Client: The target is the KaiC domain of the circadian clock protein KaiC from Prochlorococcus marinus subsp. pastoris: IRISSGVKDLDEMCGGGYFQDSIILATGATGTGKTMLVSKFIEDAYNNKERAILFAYEESRAQLNRNATSWGIDFEKMENEGLLKIICAYPESTGLEDHLQIIKSQINEFKPKRLAIDSLSALARGVSLNAFRQFVIGVTGYSKQEEIAGFFTNTAEEFMGSHSITDSHISTITDTILLLQYVEIKGEMARAINVFKMRGSWHDKRIREYIITGQGPEIKDSFSNFEQIFSGAPHRVISDQSIPNVFKGIEKN

The starting nanobody, numbered sequentially rather than by an antibody scheme, is: EVQLVESGGGLVQPGGSLRLSCAASGFTFSDYNMSWVRQAPGKGLEWIGTILTDGKPFYNPSLKSLVTISRDNSKNTLYLQMNSLRAEDTATYYCAASDKEFRFLFGLGFAYWGQGTTVTVSS

Where does it sit?

Consultant: Its CDR3 pairs backbone to backbone with a target strand at Y182 and E184, while CDR2 and framework side chains cover the target's surface around E184 and M189. All structures and binding outcomes here are computed, with no experiment behind them.

Client: What does the swap Y59L in CDR2 do?

Consultant: Computed binding goes down, so the start remains the reference, our best design so far. Y59 only grazes the target's M189, which hardly explains why the mutant has no reliable pose.

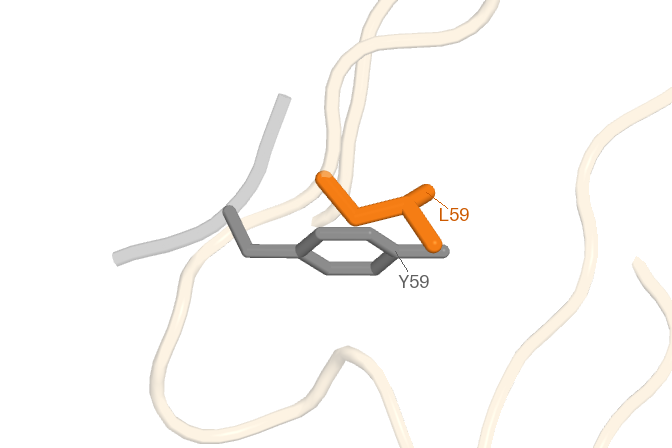
Y59L, old side chain gray and new orange, with no target residue (otherwise blue) close enough to draw. These views use one predicted model apiece and draw its polar contacts as dashes; only those that persist from model to model count as bonds in the text.

Client: And F104S in CDR3?

Consultant: Predicted binding is sharply reduced. F104 lies against the target's Q181, V183, I207, F230 and I238. Serine is probably too small and polar for that largely hydrophobic patch, and no dependable pose emerges.

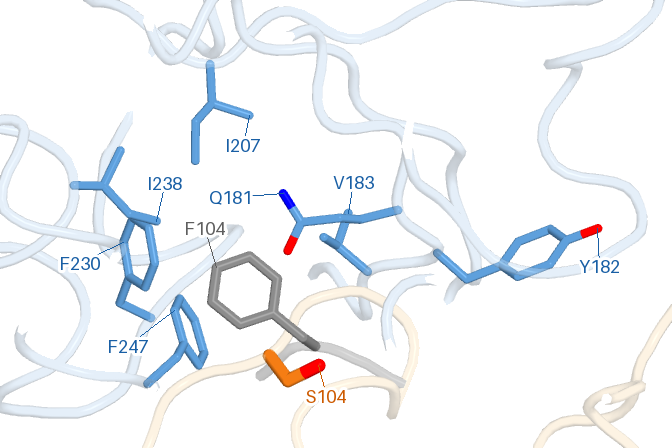
F104S laid onto the reference pose, near target V183, I207 and F230.

Client: What about F104I?

Consultant: Predicted binding is improved, making this the reference. Isoleucine only brushes target residues 181 to 183, but the binder shifts: its F106 gains packing and a backbone hydrogen bond with the target's Y182. The benefit may come from that repositioning.

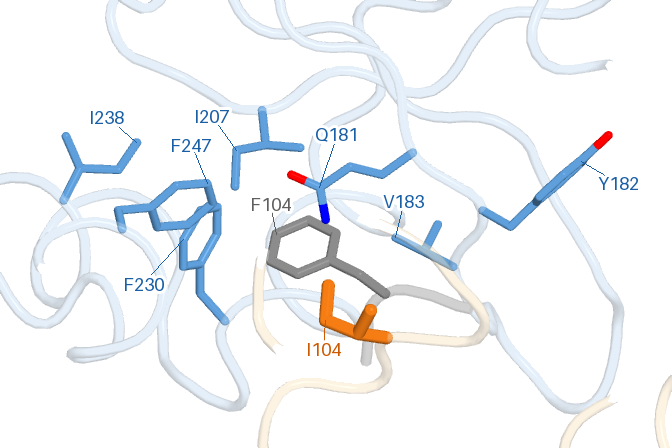
F104I beside target Q181, Y182 and V183.

Client: L52S, in CDR2?

Consultant: Computed binding goes down steeply, with no trustworthy pose. L52 has only a glancing contact with the target's E184, too little to explain such a loss.

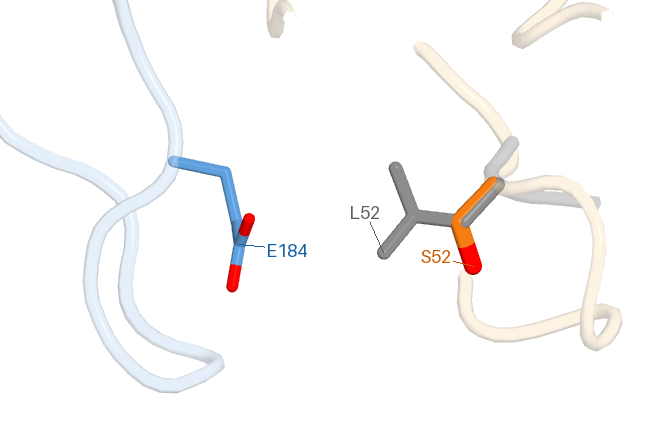
L52S laid onto the reference pose, beside target E184.

Client: How does L108F in CDR3 fare?

Consultant: It is predicted to be beneficial and is kept. Phenylalanine retains leucine's contacts with the target's A156, L179 and Q181 and adds T27, plausibly filling more space. The shifted pose also brings binder F106 and F110 against the target's M160.

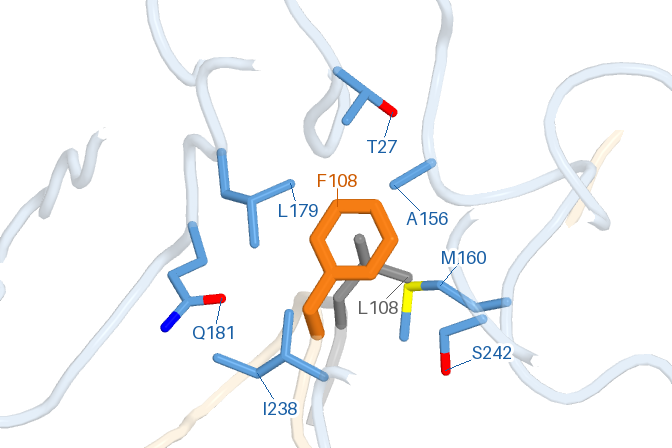
L108F near target T27, A156 and L179, with the old binder laid onto the new pose.

Client: And F110W, further along the loop?

Consultant: Predicted binding is reduced. F110 rests on the target's M160, whereas tryptophan finds no lasting partner, and binder F106 loses M160 too. The larger ring may not fit.

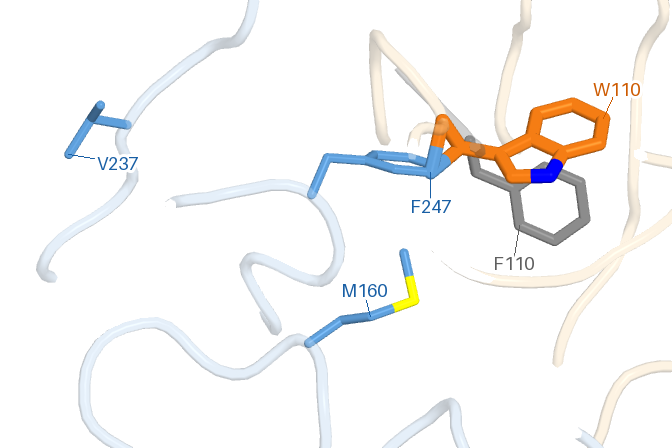
F110W near target M160, V237 and F247.

Client: What of D99G, F102S, F108G and A111D together in CDR3?

Consultant: The set is predicted to be deleterious. In a different pose, D111 forms a salt bridge with the target's R236, but two rings are gone: F102 from the target's I229 and A233, and F108 from its T27, A156 and L179. Lost packing may outweigh the charge pair, though no swap is isolated.

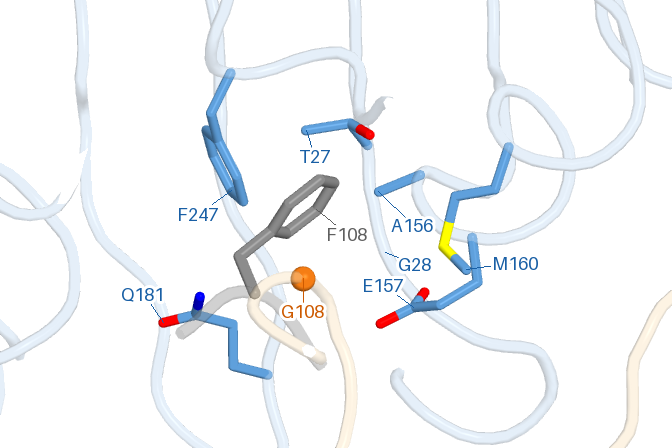
F108G near target T27, A156 and Q181.

Client: F110M with A111Q?

Consultant: Computed binding goes up, and both enter the reference. Position 110 trades the target's M160 for a light touch on F159, while position 111, previously unengaged, meets its V237. The binder's framework Y94 now covers M160. Either swap could be responsible.

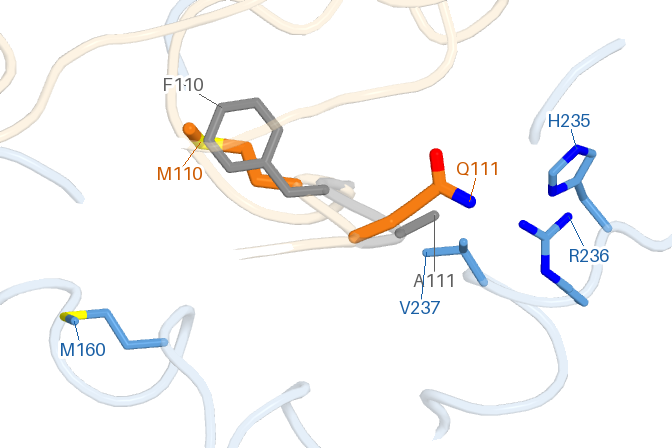
F110M and A111Q near target M160, R236 and V237.

Client: How about L52R, D99G, F102S and Q111D?

Consultant: Predicted binding is improved, so all four carry forward. R52 keeps leucine's packing against the target's E184 and adds a salt bridge to it. G99 and S102 have no steady partners, and D111 only skims the target's R236. As the pose shifts, framework Q39, K43 and L45 gain hydrogen bonds to the target's E157, R125 and T30, respectively. The salt bridge is a plausible contributor, but cannot be singled out.

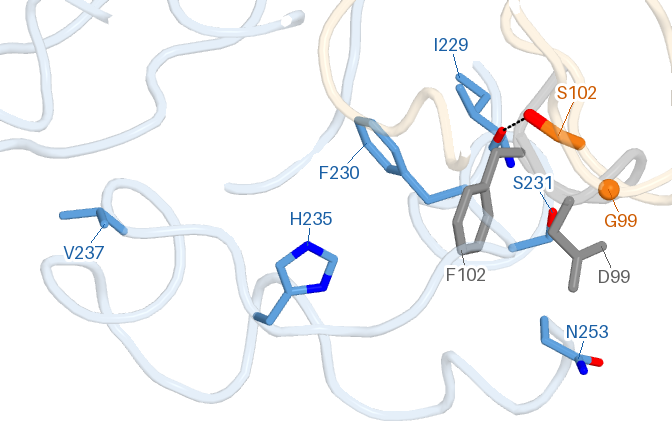
F102S and D99G, with target I229, F230 and V237.

Client: Y32N in CDR1, plus R103I, L105I and F108M?

Consultant: This mutant is predicted to be strongly deleterious and cannot be placed reliably. Y32 has no stable contact, but R103 and L105 pair with the target strand, and F108 by now nestles against the target's F159, F230 and F247. The CDR3 swaps therefore seem the likelier cause.

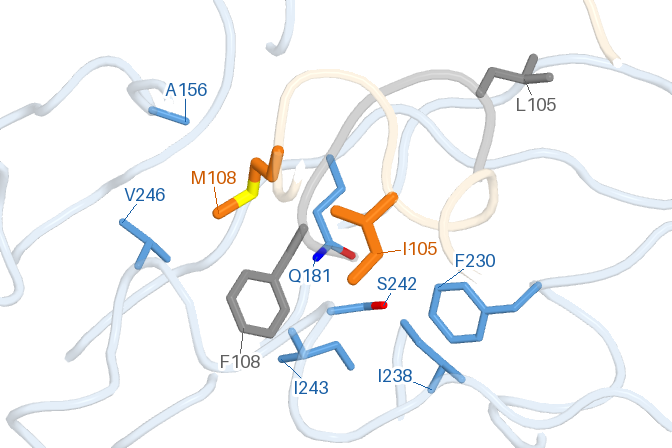
F108M and L105I, with target A156, Q181 and F230.

Client: What does F106L do?

Consultant: Computed binding goes down. Leucine keeps the backbone bond to the target's Y182 and most of the packing, but no longer reaches its A156. The broader ring seems to cover this surface better.

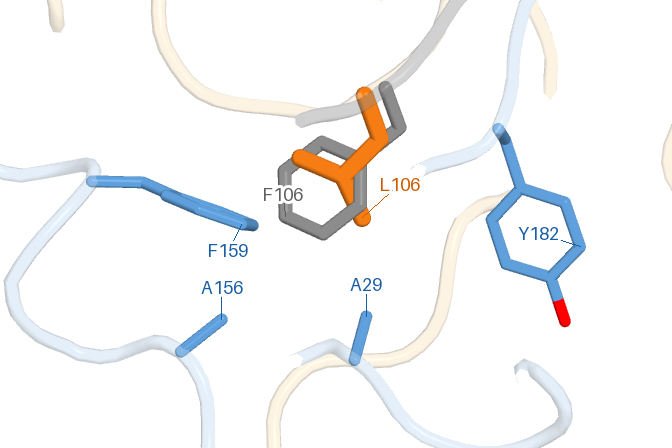
F106L among target A29, A156, F159 and Y182.

Client: And G99N, R103M, I104W and L105I?

Consultant: Predicted binding is greatly reduced. Position 99 stays unengaged and I105 keeps leucine's contacts, while M103 and W104 leave the target's I229 for its I207 area. Although tryptophan finds several partners, the framework loses hydrogen bonds to the target's E157 and R125. Local gains may come at the cost of overall fit.

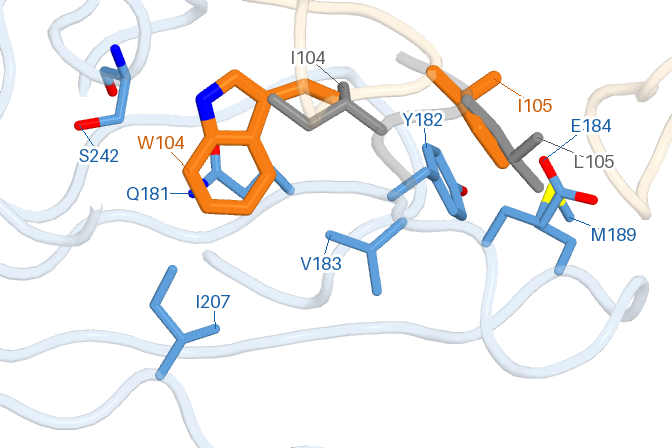
I104W and L105I near target Y182, V183, I207 and S242.

Client: F108G on its own?

Consultant: Computed binding goes down a long way. Glycine cannot replace the ring against the target's F159, F230 and F247, and framework bonds to its E157 and T30 disappear too. This suggests F108 anchors the pose.

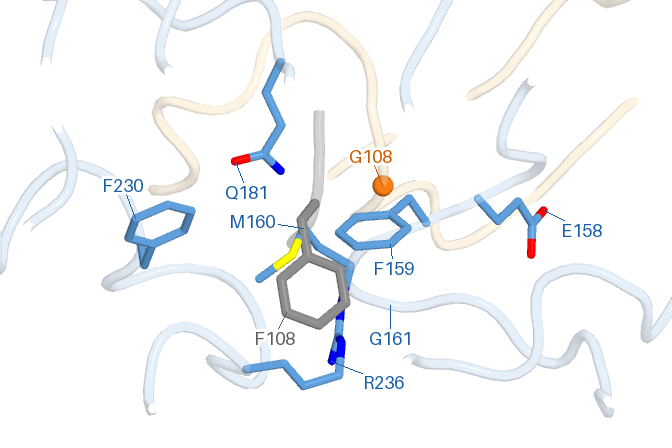
F108G near target F159, Q181 and F230.

Client: And R103S?

Consultant: It is predicted to be highly deleterious, leaving no credible pose. R103 bonds to the target's E184 through its backbone and leans on the target's I229. Serine could make the same bond, so the long side chain probably matters.

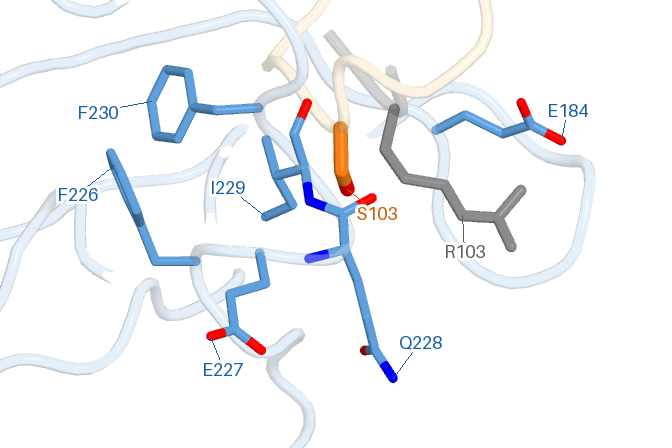
R103S laid onto the reference pose, near target E184 and I229.

Client: What about F106Q with G109W?

Consultant: Predicted binding is much reduced. Q106 keeps only the target's A29, losing A156, F159 and Y182. Position 109 exchanges a backbone hydrogen bond to the target's R236 for packing against Q181. Lost aromatic surface and added bulk could both contribute.

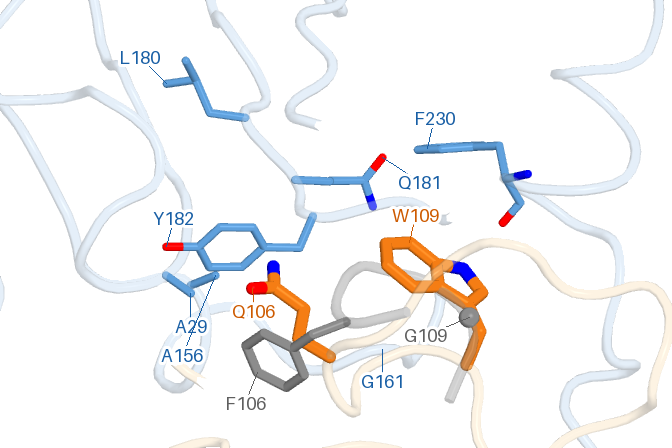
F106Q and G109W near target A29, Q181 and Y182.

Client: G107W with G109W?

Consultant: Computed binding goes down markedly. W107 reaches the target's L179 and Q181, and W109 its P244, but the R236 bond is lost, along with some packing on its A156 and M160. The loop may need glycine's small size or flexibility.

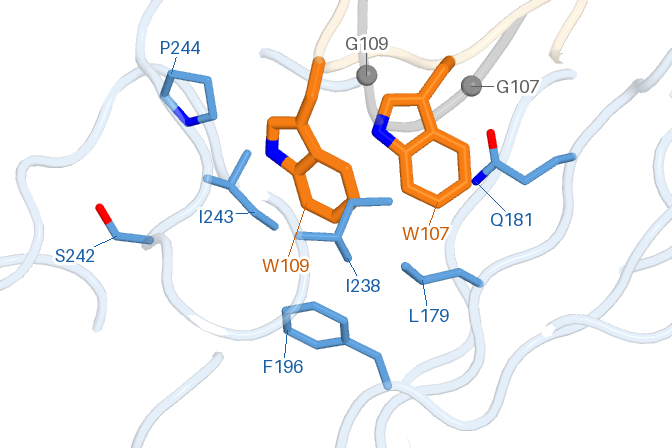
G107W and G109W near target L179, Q181 and P244, with the old binder laid onto the new pose.

Client: And R52H?

Consultant: Predicted binding is severely reduced, with no convincing pose. Histidine is shorter than arginine and mostly uncharged, so it probably cannot sustain the salt bridge to the target's E184.

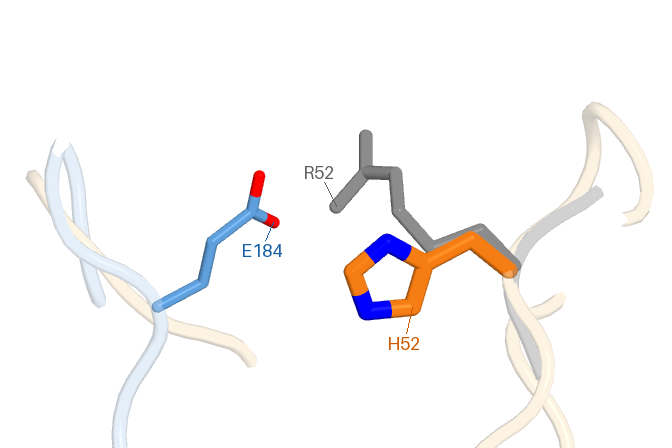
R52H laid onto the reference pose, beside target E184.

Client: Which design comes out best overall?

Consultant: The one carrying L52R, D99G, F102S, F104I, L108F, F110M and A111D relative to the start. Its predicted binding is greatly improved, and its interface is modelled with confidence.

Its sequence is: EVQLVESGGGLVQPGGSLRLSCAASGFTFSDYNMSWVRQAPGKGLEWIGTIRTDGKPFYNPSLKSLVTISRDNSKNTLYLQMNSLRAEDTATYYCAASGKESRILFGFGMDYWGQGTTVTVSS

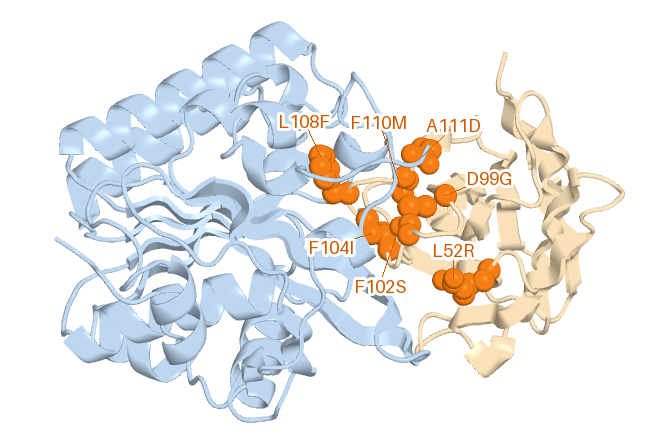
The whole final complex, target pale blue and binder pale orange, with side chains that differ from the start as orange spheres.

Client: So what does this target want from a binder?

Consultant: The predictions favor a CDR3 whose backbone at 103, 105 and 106 pairs with the target strand at Y182 and E184. They favor arginine at 103 and isoleucine at 104 against the target's I229, and phenylalanines at 106 and 108 on the hydrophobic surface around its F159. In CDR2, they favor a long, positive arginine at 52 facing the target's E184.

Binder W47, F58 and L105 cover the target's M189, while framework hydrogen bonds reach its T30, R125 and E157, though no single swap tests those binder positions.

The predictions argue against serine at 52, 103 or 104, histidine at 52, leucine at 59 or 106, glycine at 108, tryptophan at 110, and paired tryptophans at 107 and 109. New contacts from a bulky side chain seem to be worth little when they displace the rest of the interface.